Biochemist: The target is an enamine/imine deaminase from Rhodobacterales, possibly just one domain of it, and the binder is an antibody Fv.

Target sequence: MKKIETREAALPLGHYSQAIVSGDLVFVSGVLPIEPGAELDSSRSFKEQAECVLRNAAAILKEAGANLSNVVKATVYVTNIENWKDFDQAYAAAFGEHKPARAVAPVPNLHHGFDVEMELIASVSGN

Starting Fv: VH: QVQLVETGGGLVQPGGSLRLSCEASEISFSDYYTTWVRQAPGKGLEWVSLIYKSGRTFLSDSLKGRFTVSRDNSKNTMNLEMNSLRAGDTAVYYCARMLDRQQPDTAVWGQGTTVTVSS VL: AIQLTQSPSSLSASVGDRVTITCQATHDVYPYLNWYQQKPGKAPKLLIYDASNLATGVPSRFSGSGFGTTFTFTISSLQPEDIATYFCHQDRTTSWIFGPGTKVEIK

Folding the sequences together gives this model.
Amino acid sequence: MKKIETREAALPLGHYSQAIVSGDLVFVSGVLPIEPGAELDSSRSFKEQAECVLRNAAAILKEAGANLSNVVKATVYVTNIENWKDFDQAYAAAFGEHKPARAVAPVPNLHHGFDVEMELIASVSGN
Amino acid sequence: QVQLVETGGGLVQPGGSLRLSCEASEISFSDYYTTWVRQAPGKGLEWVSLIYKSGRTFLSDSLKGRFTVSRDNSKNTMNLEMNSLRAGDTAVYYCARMLDRQQPDTAVWGQGTTVTVSS
Amino acid sequence: AIQLTQSPSSLSASVGDRVTITCQATHDVYPYLNWYQQKPGKAPKLLIYDASNLATGVPSRFSGSGFGTTFTFTISSLQPEDIATYFCHQDRTTSWIFGPGTKVEIK
């Protein structure tokens, strides 16, 4: 079992790892739209937040020896379901032809007042 | 044994320029987070710059516009270009390999090179 | 930008004494606060990383604790070789900052 940490993505702000590698699977913790190495800023637009989440996720996967095309499952939490379409557009741009299994679920709040969070499972065995 | 060696220090007049280099033994700089830190005589430590494994660079706000940091992977060197030098830039300049939490306790510091800005 | 303060700025203690140094940050640095030792004429040496983790080869009399904005560094039994200046350092953000240092001397 290998713990993943990279400064190319937002560092953990609590008792968790950015990701854990177990066998051929990579388990990515919930990614918030925190700009790596910067102060927290939840005032950015939903589109900017979604893009930030996707960039952080890609950086964590890269440190684990993977990339977005290895993602098998994405679970997305939003504080306003009306943002679903904007999320889907950013998500599609990042994943391109690859279509992971996905859920997008509304939640009352996310930590630090952010509007979106995503967790991922990826597999390196299918490369 | 990993060693970092700084070179290029010396005496320079105000307004002058210097280029510091850091070479590493037994490691590739592209595998680590690396930094320059300076210390004026009798003063504390002041961060100057940071280079990520990816080659992304960050510089102290007070030094932007005068200093530039770079890494040359083919020569395995980290460099600090210092321009428009002032008396306040007089210090020992250290290069360092910073902690990589993937490989704990990897921090290593060089011996430092002295820059003196004096007329 | 995050600022760090340390208290005390200097101290003098006897061999065997417990020494405690406090570091305060103006912003939450979570656990990303490190402690360095610098002996006169030498490069700094990392002692503690991420608030409480002892670096390899560092004696167990050194320890650290804290989370958020307040951190402590402790030498449980001061030894003659511990004469040095001790700096806290935050690396949560890309604008890395060192504290002003605490000079530790033997009476």

Where is the site?

Structural biologist: Mostly on target loops, around E5 to Y16 and P36 to L40, along with K3 in a strand and E63 in a helix. Numbering is sequential along each chain, including VH and VL. Every structure and binding effect we discuss is a computed prediction, not a measurement.

Biochemist: The first trial edits VH CDR-H3: M to L at position 98 and Q to T at position 102. What happens?

Structural biologist: Predicted affinity increases, and this becomes the parent, the design that further edits build on. VH position 98 has no steady target contact either way. VH T102 gives up the glutamine's hydrogen bond to the target E5 backbone and only grazes K3 and E5. Meanwhile, VL R92 gains a hydrogen bond to the target A38 backbone, and VL D91 stops packing against target R7. These shifts don't clearly explain the gain.

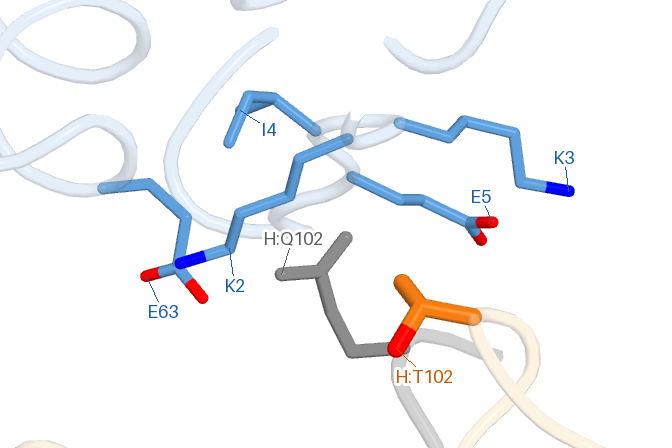
VH Q to T at position 102, with the old side chain gray, the new one orange, and target residues including K3 and E5 blue. Throughout, dashed lines are the polar contacts of just the one model drawn; the discussion ignores those that don't recur across predictions.

Biochemist: Next is VH Y to L at position 52, with VL P to Y at position 31, T to I at position 93 and T to Y at position 94.

Structural biologist: That is expected to be a much stronger binder and is the new parent. In CDR-L3, VL Y94 keeps the backbone hydrogen bond with target G37, lies against R7, P36 and G37, and adds a hydrogen bond to the R7 backbone. VL I93 rests on target A38 and E39, where threonine met G37. VL Y31 makes only glancing contact, and VH L52 covers target R7 and E8 as tyrosine did. Target E8 gains hydrogen bonds from the VH K53 and S54 backbones but loses a salt bridge with VH R56. VL Y94 plausibly helps by spanning two target loops, though no edit is isolated.

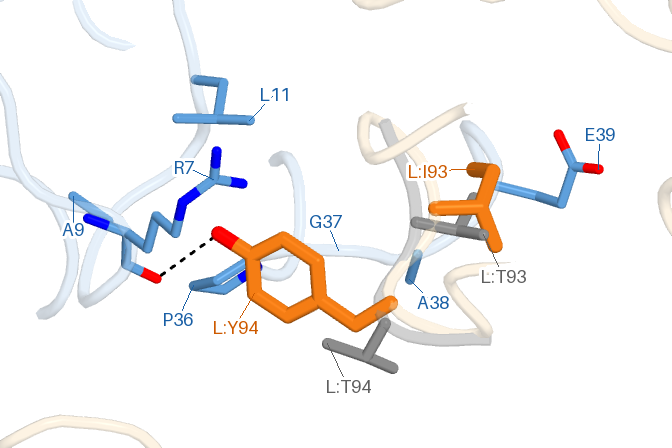
VL T to Y at position 94 and T to I at position 93, with target R7 and P36 to E39.

Biochemist: What about VH L to K at position 52 and R to E at position 101, plus VL Y to I at position 32 and D to K at position 91?

Structural biologist: The set is computed to be highly unfavorable. No reliable bound arrangement emerges, so I can only infer from the parent. There, VL D91 forms a salt bridge with target R7, which lysine would tend to repel. VL Y32 lies against target L11 and P12 and hydrogen-bonds to the P12 backbone, a bond isoleucine's side chain cannot make.

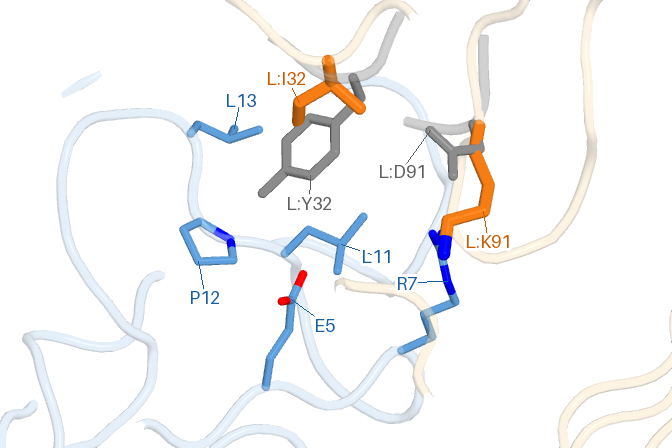
VL Y to I at position 32 and D to K at position 91, overlaid on the parent's pose, with target R7, L11 and P12.

Biochemist: Now VH Y to E at position 33, T to M at position 34 and T to S at position 102, with VL Y to A at position 94?

Structural biologist: Predicted affinity decreases sharply. VL A94 holds on to target G37 but cannot reach R7 or P36. VH E33 still touches target R7, without the tyrosine's hydrogen bond to its backbone. VH M34 and S102 make no lasting contact. Losing both tyrosines around R7 is a likely cost.

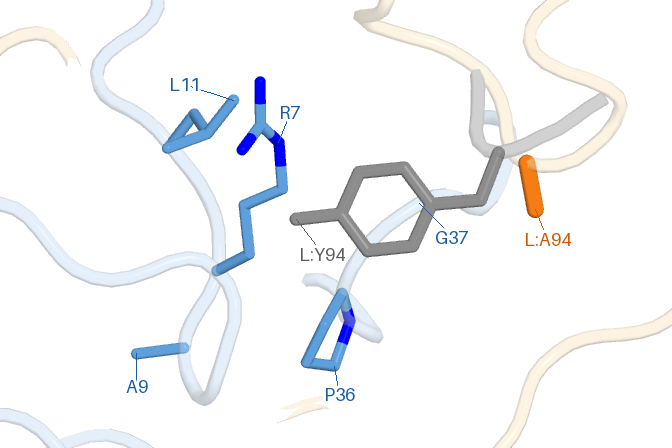
VL Y to A at position 94, with target R7, P36 and G37.

Biochemist: And VH Y to R at position 33 and S to V at position 54, with VL H to F at position 27 and Y to F at position 94?

Structural biologist: A much weaker binder is expected. VL F94 preserves the ring's packing but lacks the hydroxyl for bonding to the target R7 backbone. VH R33 puts positive charge beside that arginine, VH V54 loses the hydrogen bonds to target E8, and VL F27 loses the histidine's hold on target E39. Any of these could contribute.

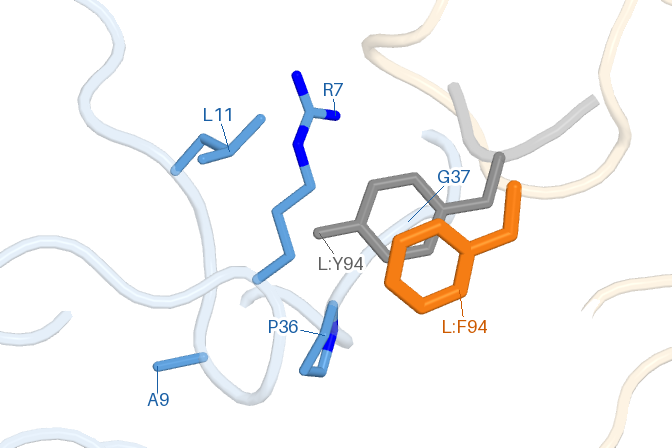
VL Y to F at position 94, beside target R7, P36 and G37.

Biochemist: What does VH Q to V at position 103 do alone?

Structural biologist: Predicted affinity is essentially unchanged, so the parent stays. Neither side chain engages the target steadily from this CDR-H3 position.

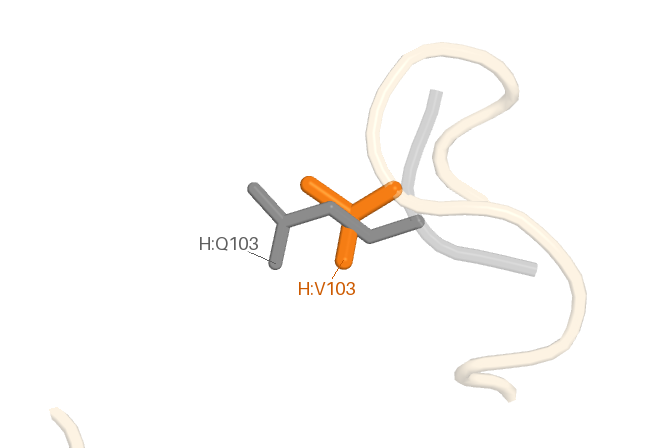
VH Q to V at position 103, with no target residue near enough to draw.

Biochemist: Then comes VH Y to F at position 33 and L to H at position 99, with VL H to D at position 27 and Y to S at position 94.

Structural biologist: This is computed to be strongly unfavorable. VH F33 sits against target R7 and E8, and VL S94 retains only target G37, so neither bonds to the R7 backbone. VL D27 lets go of target E39, and VH H99 loses a faint touch on R7. Again, a looser hold on R7 may matter.

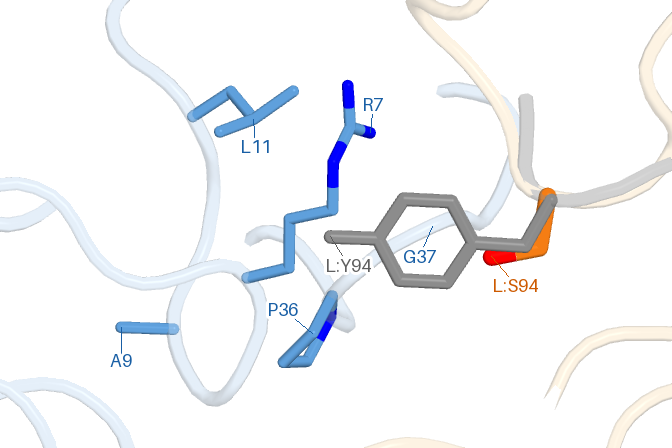
VL Y to S at position 94, near target R7, P36 and G37.

Biochemist: Suppose VH Q to V at position 103 returns, alongside VH L to R at position 99?

Structural biologist: Computed binding is about the same, and neither edit is kept. VH L99 only brushes target R7, and neither new residue makes steady contact, so there seems little to lose.

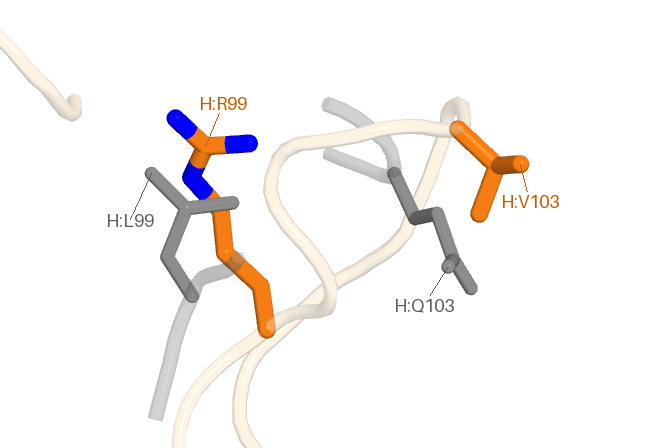
VH L to R at position 99 and Q to V at position 103, with no target residue in drawing range.

Biochemist: How about VH Y to R at position 33 with VL I to F at position 93?

Structural biologist: Predicted affinity decreases. VL F93 adds target G37 to the contacts with A38 and E39. But VH R33 trades a hydrogen bond for like charge next to target R7, and VL Y94 and W96 both stop packing against R7. That disturbance probably outweighs any benefit from the larger ring.

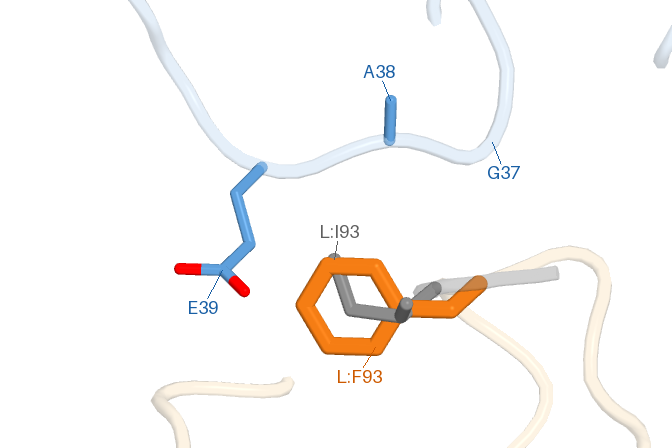
VL I to F at position 93, with target G37, A38 and E39.

Biochemist: Next, VH F to Y at position 58 and Q to R at position 103, with VL Y to K at position 31 and R to V at position 92.

Structural biologist: That is expected to be a weaker binder. VL R92 lies against target L13, whereas the shorter valine hardly reaches it, and VL K31 loses light contacts with target P12, G14 and Y16. VL H27, I93 and W96 also lose some packing. Contacts at the edited VH positions don't change, which suggests the cost lies in VL.

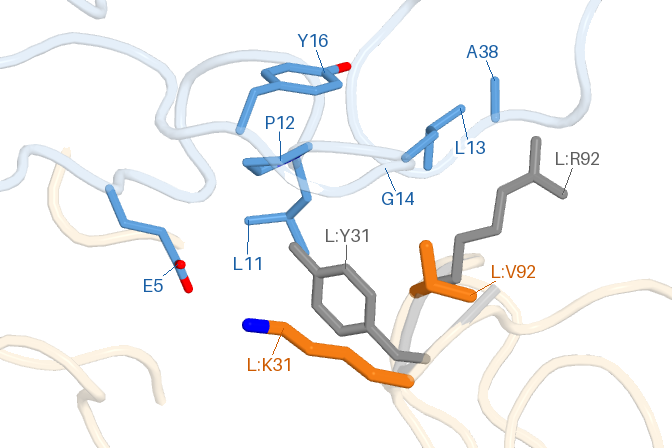
VL R to V at position 92 and Y to K at position 31, with target P12, L13, G14 and Y16.

Biochemist: What follows from VH L to R at position 99, plus VL Y to D at position 32, R to K at position 92 and I to V at position 93?

Structural biologist: A large decrease in predicted affinity. The complex is too uncertain to read new contacts from. VH R99 is tolerated in an earlier trial, so suspicion falls on the VL edits, perhaps especially a small acid replacing the ring against nonpolar target L11 and P12.

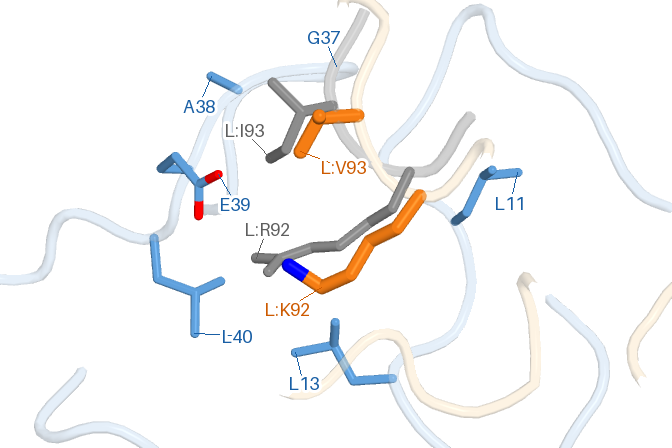
VL R to K at position 92 and I to V at position 93, with target L13, A38 and E39.

Biochemist: And VH R to Y at position 101, with VL Y to I at position 32, R to N at position 92 and I to Y at position 93?

Structural biologist: Together they are computed to be very unfavorable, and the Fv cannot be placed with confidence. They replace the parent's VH arginine against target E5 and its VL side chains against target L11 to L13, A38 and E39. I can't apportion the loss.

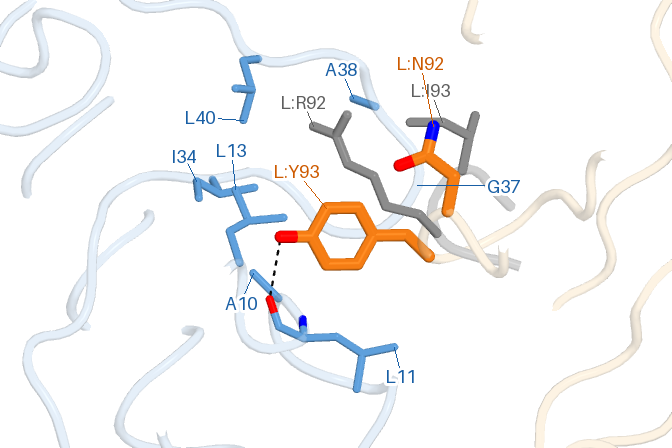
VL I to Y at position 93 and R to N at position 92, with target L13, G37 and A38.

Biochemist: Within VL CDR-L1, what about H to R at position 27 and Y to M at position 30?

Structural biologist: The expected result is a weaker binder. VL R27 swaps a hydrogen bond to target E39 for a salt bridge, and VL M30 meets target L13 as tyrosine did. The contacts don't explain the decline.

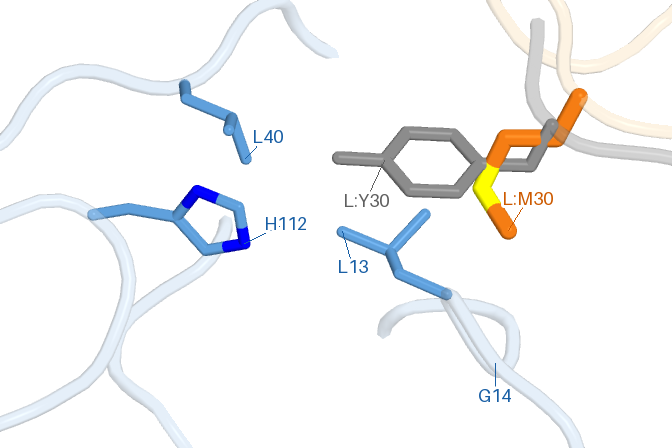
VL Y to M at position 30, with target L13, G14, L40 and H112.

Biochemist: What about VH Y to D at position 33 by itself?

Structural biologist: It is computed to be favorable and gives the new parent. This CDR-H1 residue exchanges packing on target R7 and a hydrogen bond to its backbone for a salt bridge. VL D91 keeps its own salt bridge with R7, though it loses its other contacts there. Charge pairing apparently outweighs those losses and the like charge of nearby target E8. The earlier glutamate at this position forms no such bridge, perhaps because of its length or the accompanying loss of VL Y94.

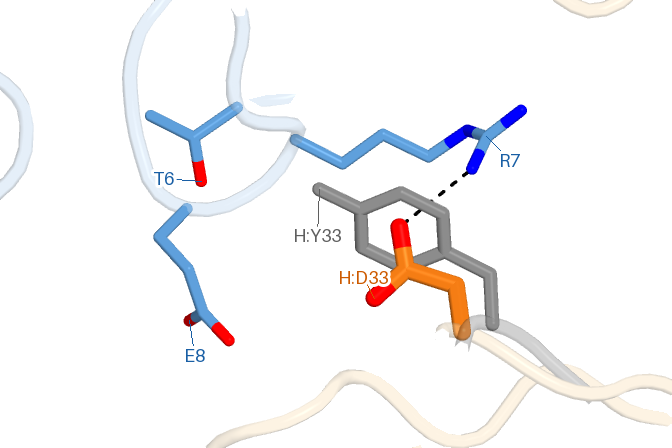
VH Y to D at position 33, with target T6, R7 and E8.

Biochemist: From there, VH D to N at position 33 and L to E at position 52, with VL Y to T at position 32 and I to Y at position 93?

Structural biologist: Predicted affinity decreases greatly. Neutral VH N33 loses the salt bridge with target R7, and VH E52 replaces packing with negative charge near target E8. VL T32 loses target P12 and only skims L11, while VL Y93 keeps A38 and E39. New hydrogen bonds from VL H27 and Y31 apparently don't compensate.

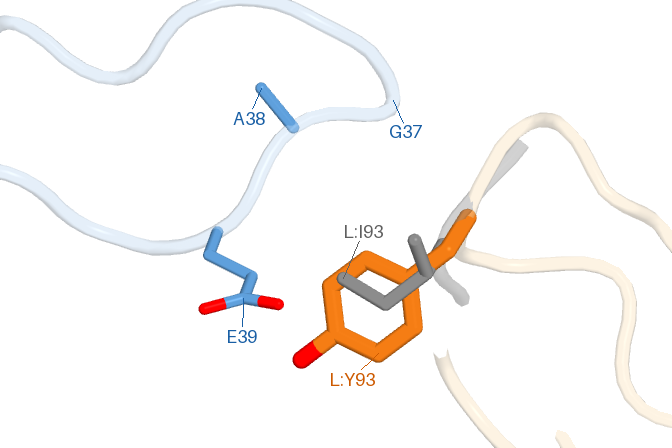
VL I to Y at position 93, with target G37, A38 and E39.

Biochemist: Which design comes out best overall?

Structural biologist: The parent carrying VH D33. It also retains VH L52, L98 and T102 and VL Y31, I93 and Y94. Its interface is confidently modelled, and it is expected to be a much stronger binder than the starting Fv.

Its sequence: VH: QVQLVETGGGLVQPGGSLRLSCEASEISFSDYDTTWVRQAPGKGLEWVSLILKSGRTFLSDSLKGRFTVSRDNSKNTMNLEMNSLRAGDTAVYYCARLLDRTQPDTAVWGQGTTVTVSS VL: AIQLTQSPSSLSASVGDRVTITCQATHDVYYYLNWYQQKPGKAPKLLIYDASNLATGVPSRFSGSGFGTTFTFTISSLQPEDIATYFCHQDRIYSWIFGPGTKVEIK

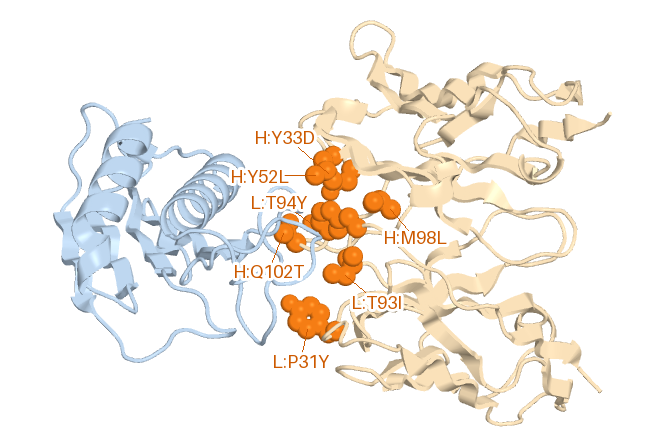
The whole final complex, with the target pale blue, the binder pale orange, and side chains that differ from the start as orange spheres.

Biochemist: So what does this target want from a binder?

Structural biologist: The predictions favor surrounding target R7 with short acids, VH D33 and VL D91, and aromatics, VL Y94 and W96. Tyrosine at VL position 94 offers both a hydroxyl for the R7 backbone and a ring reaching target P36 and G37. They also favor VL Y32 and Y30 against target L11 to L13, and hydrophobic VL I93 against A38 and E39. In VH, nonpolar L52 and hydrogen-bonding S54 meet target E8, while basic K53 and R101 pair with target E63 and E5.

Only VH D33 has its benefit isolated; the rest is inferred from contacts and grouped edits. VH positions 99 and 103 appear tolerant. The predictions argue against positive charge at VH position 33 or VL position 91, a charged residue at VH position 52, and giving up the tyrosines at VL positions 32 and 94.